Nanobody substitutions against a DNA repair protein

The target is a DNA repair protein MmcB-related protein from Pseudomonadota.

Target sequence: MPGQLLARGVCRHLASQGFAVIEEFTPERGKRVDVMALGPNGEIWVVECKSSRADFMTDGKWRGYLEWCDRYFWAVDQDFPTDLLPDGTGLIIADAYDAEVLRMAPEEKLPGSRRNALIRKFAAQAARRLQLLRDPDFGLTPY

Starting nanobody, numbered sequentially along the chain: QVQLQESGGGLVQPGGSLRLSCAASGTTSSIYLDGWYRQAPGKERELVASILPRGRLKYAESVEGRFTISRDNVKNTLYLQMNSLKPEDTAMYYCRDILTHSWGQGTQVTVSS

This is the structural model for those sequences.
């Protein structure tokens, strides 16, 4: 299943559980995660969607995202070879309409300063996207 | 290691009923039994019924209204209630654990007069 459809199911589920969710979040320049979820108590979850063995095997940079979340999850469909996925991570089974946490990720709490920076980045990116819906020319640089 | 055992197959007359069970054993980790599949001689394995995330149900068009899938998470057992059986339901029936990509050995269902 395409990663965008997995992310939709993940976002639907996590939103129903009280998380604020954003797709394609940028924790720092040059890096992007498929889903970031901000919980009601300030929990930060990152979810990476994988569509196939090849998709997972070509991702050499995923470990670098562990420093931007309290819990890290893989989201895959029911046909994905889940035995490829590292044991020290969470597992979500998803389709385009919903998702279910099958293995809770271990918690590695972020330092407070990094948590605060990520929450501000979440707010800024969410606010910009919301304003672009209201004013599609918002933020365009004239050249 | 996960081992899956299907049971409940057999020979039945058209219009009859069977209940299949798939029991999982040999593991201390999570098991996720997602569905029933079947393979008739000379055909590819096909989905019969599955449990999608958060318990949504999906059935093959040919069995909808006649078959009912259910799962007992306490017993790690998957069930298929098959009613109004037809000769075209004759096949080897399999269950699957998606966490290990394991299949059972199958249970034969034969529908004939």
């Amino acid at each position: 299943m395409p990663g965008q459809l997995l992310a939709r199911g993940v976002c639907r589920h996590l939103a129903s559980q009280g998380f604020a969710v954003i797709e394609e979040f940028t924790p720092e320049r040059g890096k992007r995660v498929d889903v970031m979820a901000l919980g009601p108590n300030g929990e930060i979850w990152v979810v990476e969607c994988k569509s196939s063995r090849a998709d997972f095997m070509t991702d050499g940079k995923w470990r670098g995202y562990l420093e931007w979340c309290d819990r890290y999850f893989w989201a895959v469909d029911q046909d994905f070879p889940t035995d490829l996925l590292p044991d020290g991570t969470g597992l979500i089974i998803a389709d385009a309409y919903d998702a279910e946490v099958l293995r809770m990720a271990p918690e590695e709490k972020l330092p407070g300063s990094r948590r605060n920076a990520l929450i501000r980045k979440f707010a800024a990116q969410a606010a910009r996207r919301l304003q672009l819906l209201r004013d599609p020319d918002f933020g365009l640089t004239p050249y | 290691q996960v081992q899956l055992q299907e049971s409940g197959g057999g020979l039945v007359q058209p219009g009859g009923s069977l209940r299949l069970s798939c029991a999982a054993s040999g593991t201390t980790s999570s098991i996720y039994l997602d569905g029933w599949y079947r393979q008739a001689p000379g055909k590819e394995r096909e989905l019969v019924a599955s449990i999608l995330p958060r318990g949504r149900l999906k059935y093959a068009e040919s069995v909808e209204g006649r078959f009912t899938i259910s799962r007992d998470n306490v017993k790690n057992t998957l069930y298929l209630q098959m009613n109004s059986l037809k000769p075209e339901d004759t096949a080897m029936y399999y269950c699957r654990d998606i966490l290990t990509h394991s299949w059972g050995q199958g249970t034969q269902v034969t529908v004939s007069s």

All structures and outcomes here come from computed predictions, not measurements.

1. What does R54H do in the binder's CDR2? Arg54 forms a salt bridge with target Asp98, touches His13 and makes a backbone hydrogen bond to Glu100. The substitution is predicted to impair binding. The mutant cannot be placed reliably, perhaps because a shorter, mostly neutral histidine cannot replace the salt bridge.

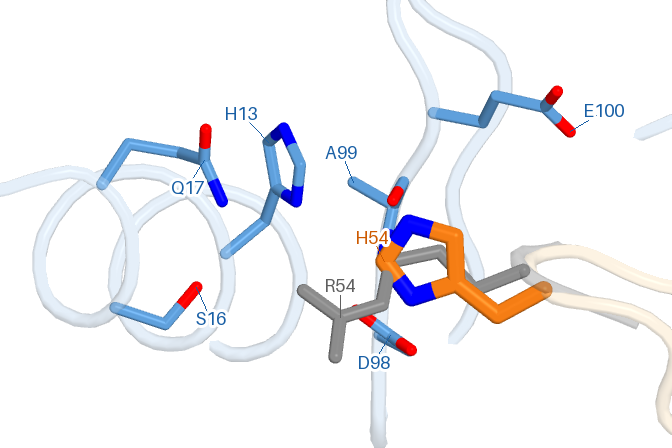
R54H near target His13, Asp98 and Glu100, with the old side chain gray, the new one orange and target residues blue. Dashes in these pictures mark polar contacts in a single prediction; some don't hold up in repeat predictions, and the text doesn't count them.

2. How does P53F+R54D fare? Binder Pro53 rests against target Ile93, Ala94, Asp95 and Ala99, while Arg54 pairs with Asp98. Computed binding goes down sharply, and the pose is uncertain. Aspartate may be repelled by this acidic patch, or phenylalanine may be too bulky. The starting design stays.

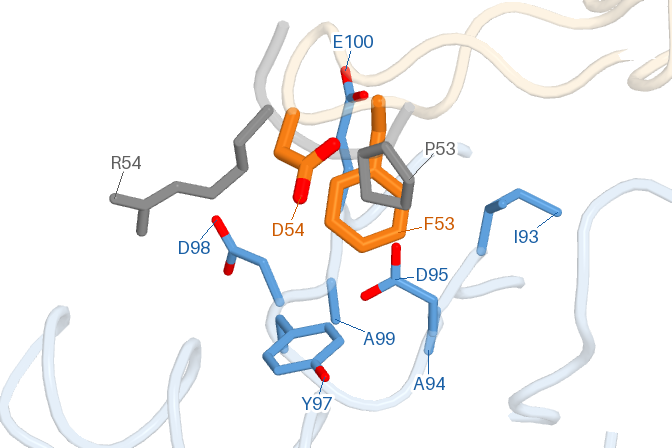
P53F+R54D beside target Ile93, Asp95, Asp98 and Glu100.

3. What follows from D34A+R96Y? In CDR1, Asp34 hydrogen-bonds to target Gln78; in CDR3, Arg96 makes a salt bridge with target Asp79. The pair is predicted to be very damaging. No dependable pose emerges, plausibly because neither replacement can reproduce the original polar link.

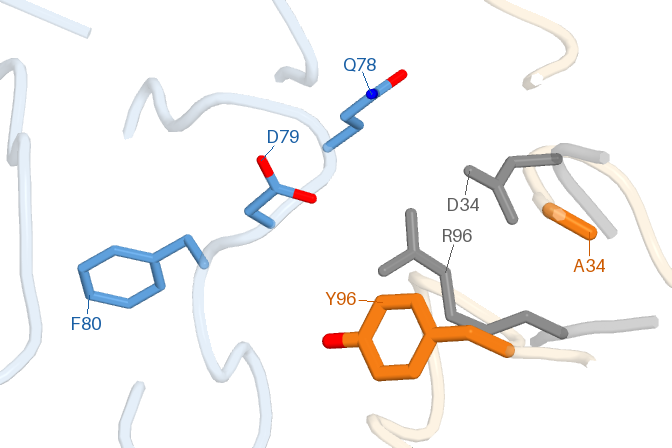
D34A+R96Y near target Gln78, Asp79 and Phe80.

4. What about P53I+R54H? The binder's Pro53 lies along target Ile93 to Asp95 and Ala99, and its Arg54 pairs with Asp98. The modelled interface improves greatly, making this the best design so far. Ile53 keeps proline's contacts, reaches Asp98 and forms a backbone hydrogen bond to Glu100. His54 keeps its backbone bond to Glu100 and hydrogen-bonds to target His13 and the Ala99 backbone. Binder Ser50 and Leu52 engage Gln78, with Leu52 also touching Ile93, although Arg96 loses its salt bridge. Since R54H alone was unfavorable, histidine's value appears to depend on its neighbor. Replacing proline frees a backbone NH, which may help the loop settle against the target strand.

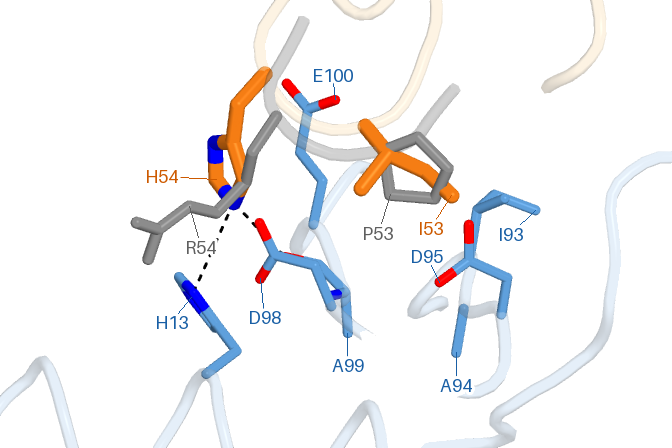
P53I+R54H with target His13, Ile93, Ala99 and Glu100.

5. How does I53W compare? Binder Ile53 fits against target Ile93 to Asp95, Asp98 and Ala99. The mutant is far inferior by the score and has no trustworthy pose. Tryptophan's double ring is probably too large for this site.

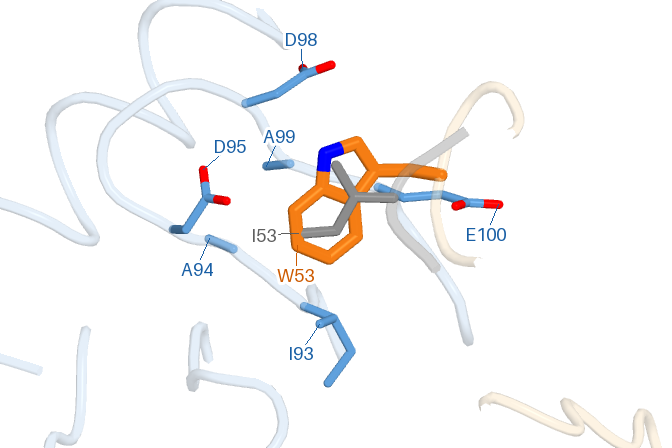
I53W beside target Ile93, Ala94, Asp95 and Ala99.

6. What happens with I98Y+H101L in CDR3? Ile98 touches target Gln78 and Ile93 and makes a backbone hydrogen bond to Thr82; His101 lies against target Pro81 and Asp83. The modelled interface deteriorates severely, leaving the binder's position unclear. Tyrosine's bulk or a nonpolar leucine beside Asp83 could be responsible.

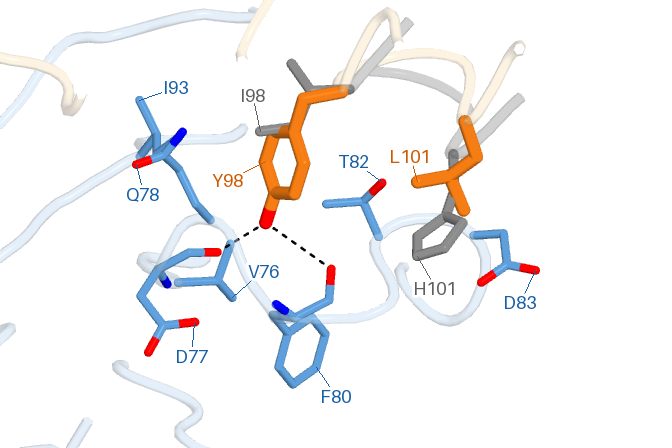
I98Y+H101L near target Gln78, Thr82, Asp83 and Ile93.

7. What is the effect of L52I? This CDR2 leucine contacts target Gln78 and Ile93. The substitution is predicted to improve binding and is carried forward. Ile52 touches only Ile93 in this model, so contacts do not explain the gain. Branching close to the backbone may steady the loop.

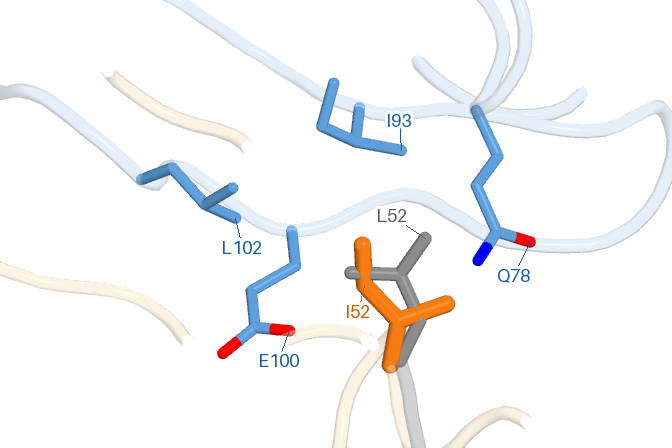
L52I with target Gln78, Ile93 and Leu102.

8. Where does D34G+R56G lead? Binder Asp34 hydrogen-bonds to target Gln78, and Arg56 in CDR2 forms a salt bridge with target Asp95. Computed binding goes down steeply, with no convincing pose. Glycines remove both side chains and add flexibility, and either substitution could account for the loss.

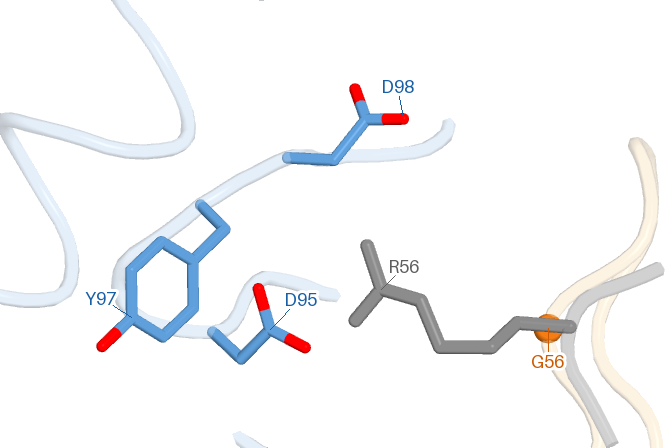
R56G, overlaid on the earlier design's pose, near target Asp95, Tyr97 and Asp98.

9. What comes of I53L+L99I? Ile53 lies against target Ile93 to Asp95, Asp98 and Ala99, while Leu99 in CDR3 touches target Leu102. The mutant is superior by the score and becomes the best design so far. Both new residues keep the same partners, and binder Ile98 loses touch with Ile93. A subtly better fit is possible, but neither substitution can be credited alone.

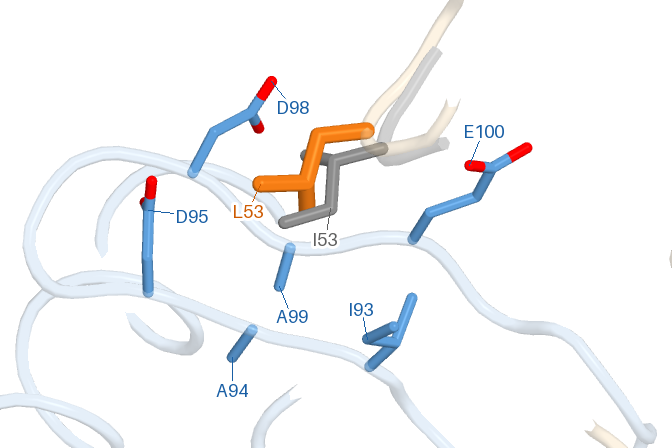
I53L beside target Ile93, Ala94, Asp95 and Ala99.

10. How does R96N affect the complex? Binder Arg96 now hydrogen-bonds to the backbone of target Gln78. The substitution is predicted to impair binding severely. Asn96 makes no consistent contact with the target, although binder Ile98 regains Ile93. Asparagine probably lacks the reach, and arginine's charge may also suit this acidic surface.

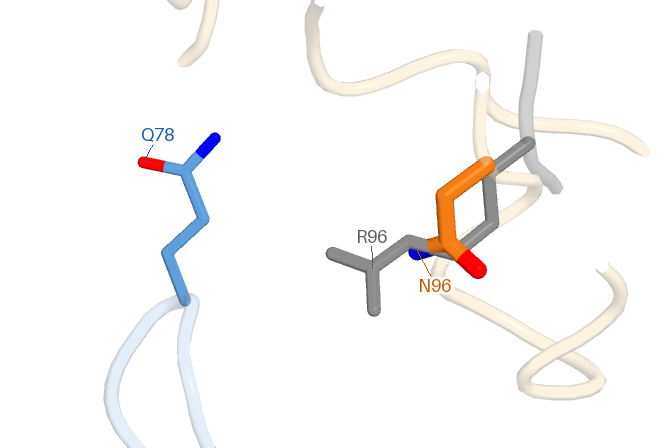
R96N next to target Gln78.

11. What does I52M+I98L do? In the current model, binder Ile52 touches target Gln78 and Ile93, while Ile98 touches Gln78 and bonds through its backbone to Thr82. These substitutions are predicted to be highly damaging, and the pose is unresolved. Both keep hydrophobicity but remove branching near the backbone, suggesting that shape matters at one or both positions.

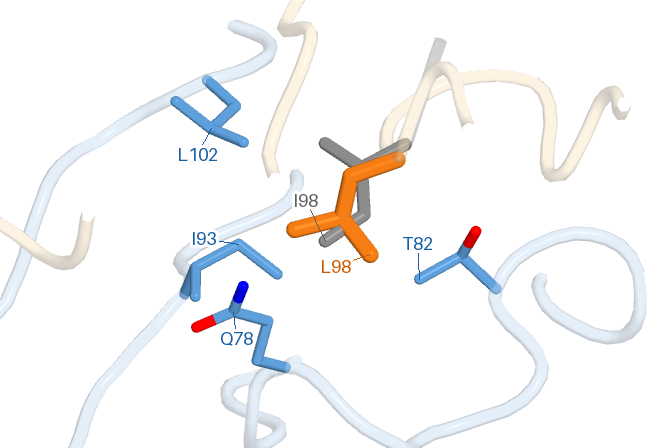
I98L among target Gln78, Thr82, Ile93 and Leu102.

12. How does L53V perform? Binder Leu53 spans target Ile93 to Asp95, Asp98 and Ala99. Computed binding goes down. Val53 keeps Asp98, Ala99 and the backbone bond to Glu100 but appears too short to reach Ile93, Ala94 and Asp95. Renewed contact between binder Ile98 and Ile93 does not compensate.

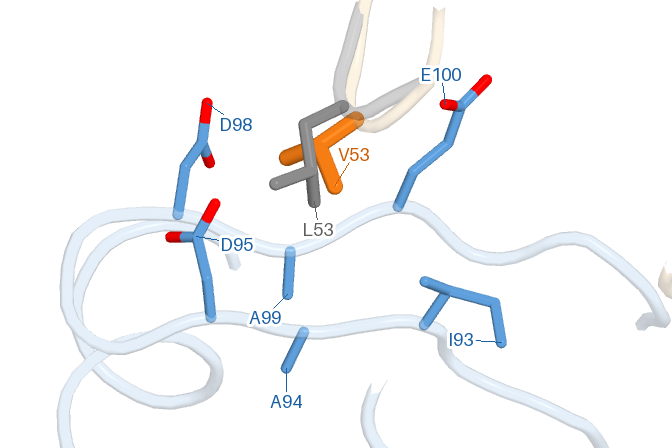
L53V with target Ile93, Asp95, Asp98 and Ala99.

13. And I98V? Binder Ile98 rests against target Gln78, with a backbone hydrogen bond to Thr82. This mutant is inferior by the score. Val98 retains the bond but loses Gln78, and binder Leu53 slips away from Asp98. Isoleucine's extra carbon probably supplies useful contact.

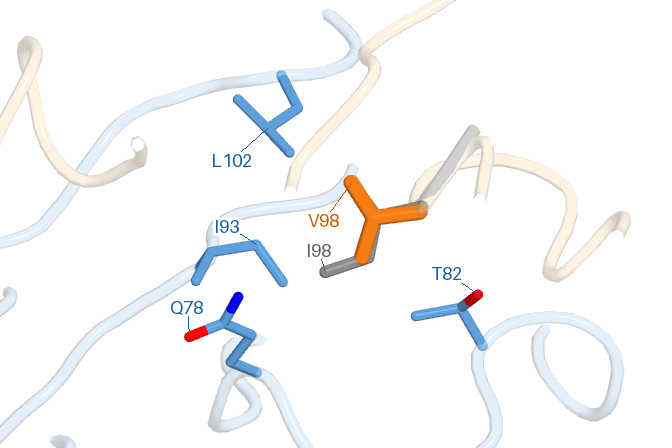
I98V near target Gln78, Thr82 and Ile93.

14. What happens with I99D? Binder Ile99 makes a hydrophobic contact with target Leu102. The modelled interface deteriorates greatly, and the binder cannot be positioned with confidence. Burying a charge against leucine is likely to be costly.

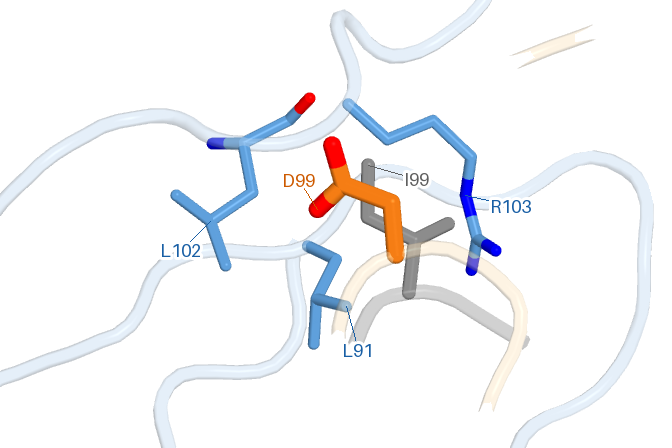
I99D, overlaid on the earlier design's pose, near target Leu91, Leu102 and Arg103.

15. What is the result of H54M? Binder His54 hydrogen-bonds to target His13 and the Ala99 backbone, and contacts Glu100. The substitution is predicted to impair binding heavily. Met54 keeps the Glu100 contacts, including the backbone bond, but loses the bonds to His13 and Ala99. Binder Leu53 also loses Asp98, while Ser50 gains a bond to Gln78. Histidine's polar ring seems important in this setting.

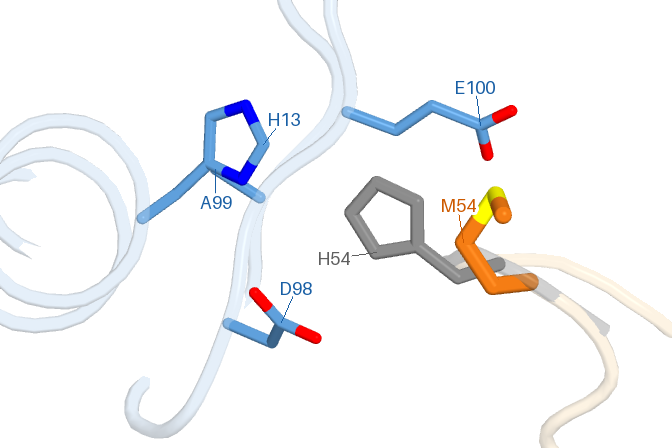
H54M beside target His13, Ala99 and Glu100.

16. How does L53F fare? Binder Leu53 contacts target Ile93 to Asp95, Asp98 and Ala99, with a backbone bond to Glu100. The mutant is far inferior by the score. Phe53 keeps all these partners, but neighboring His54 loses its bond to the Ala99 backbone. The ring may nudge the loop out of alignment, consistent with the tryptophan result.

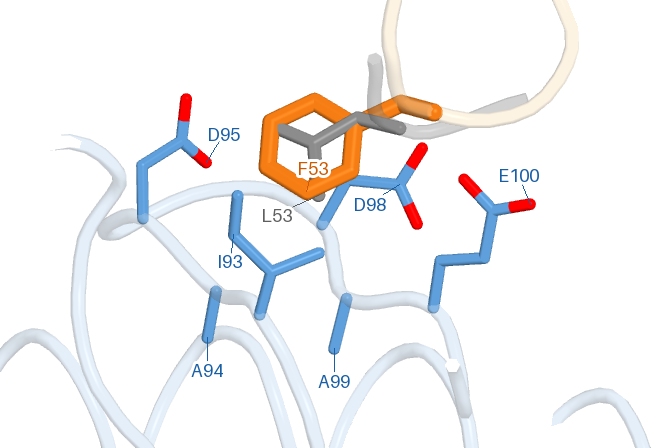
L53F with target Ile93, Asp95, Ala99 and Glu100.

17. What does D34E+I98Y bring? Binder Asp34 hydrogen-bonds to target Gln78, while Ile98 touches Gln78 and the binder backbone there bonds to Thr82. Computed binding goes down. Glu34 touches Gln78 without a hydrogen bond. Tyr98 keeps isoleucine's contacts, bonds to the Asp77 backbone and spreads to Ile93 and Leu102. The lost bond or crowding by the ring may outweigh this broader contact.

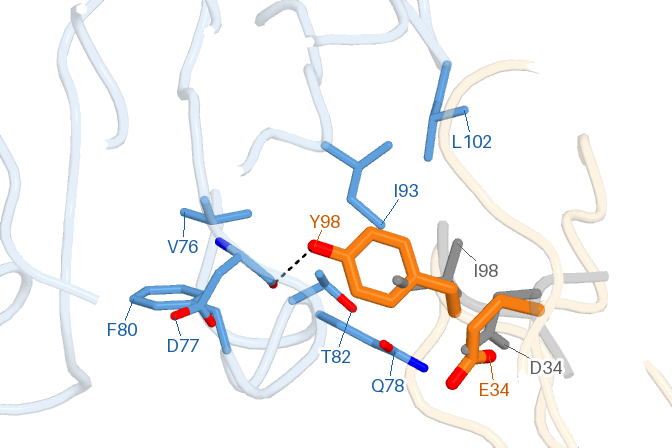
D34E+I98Y near target Asp77, Gln78, Thr82 and Ile93.

18. What about H101N? This CDR3 histidine lies against target Pro81 and Asp83. The substitution is predicted to be advantageous and is kept. Asn101 gives up Pro81 but hydrogen-bonds to Asp83, probably because its compact amide is well placed to donate to the carboxylate.

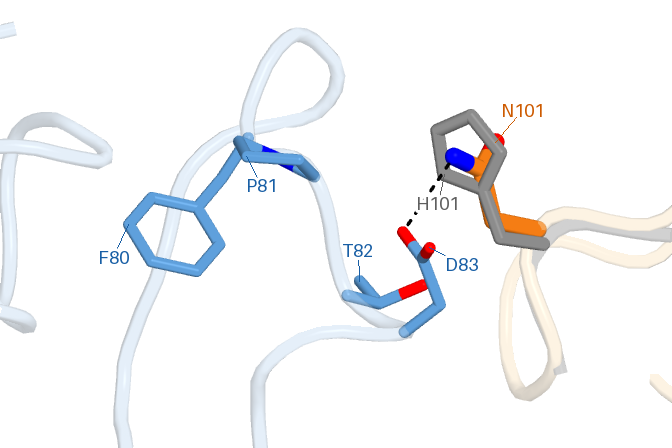
H101N beside target Pro81, Thr82 and Asp83.

The best design overall carries L52I+P53L+R54H+L99I+H101N. It is far superior to the start by the score, and its interface is predicted with confidence.

Final sequence: QVQLQESGGGLVQPGGSLRLSCAASGTTSSIYLDGWYRQAPGKERELVASIILHGRLKYAESVEGRFTISRDNVKNTLYLQMNSLKPEDTAMYYCRDIITNSWGQGTQVTVSS

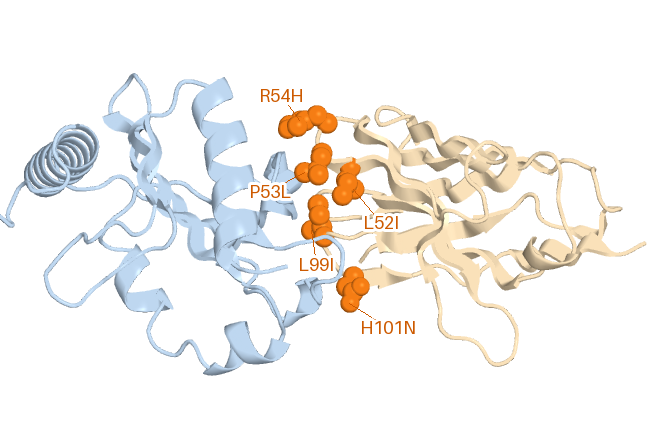
The final complex, with the target pale blue, the binder pale orange and side chains that differ from the start as orange spheres.

In CDR2, the predictions favor medium-sized aliphatic residues against the target surface around Ile93 and Ala99: isoleucine at binder position 52 and leucine or isoleucine at 53. Alongside these, His54 bonds to the Ala99 backbone, and the backbones of both 53 and 54 bond to Glu100. In CDR3, they favor Ile98 against target Gln78 and a hydrophobic Ile99 against Leu91 and Leu102, both with backbone bonds to Thr82, plus Asn101 as a donor to Asp83.

Polar contacts complete the modelled interface. The predictions favor keeping the long binder Arg96 for the backbone of target Gln78. Binder Asp34, bonded to Gln78, and Arg56, paired with Asp95, also look worth keeping, though neither was changed alone. Binder Tyr32 and framework Tyr37 bond to Glu100 and Gln78 respectively, but were never varied.

The predictions disfavor aromatic rings at binder position 53, shortening to valine at 53 or 98, methionine at 54, asparagine at 96 and a negative charge at 99.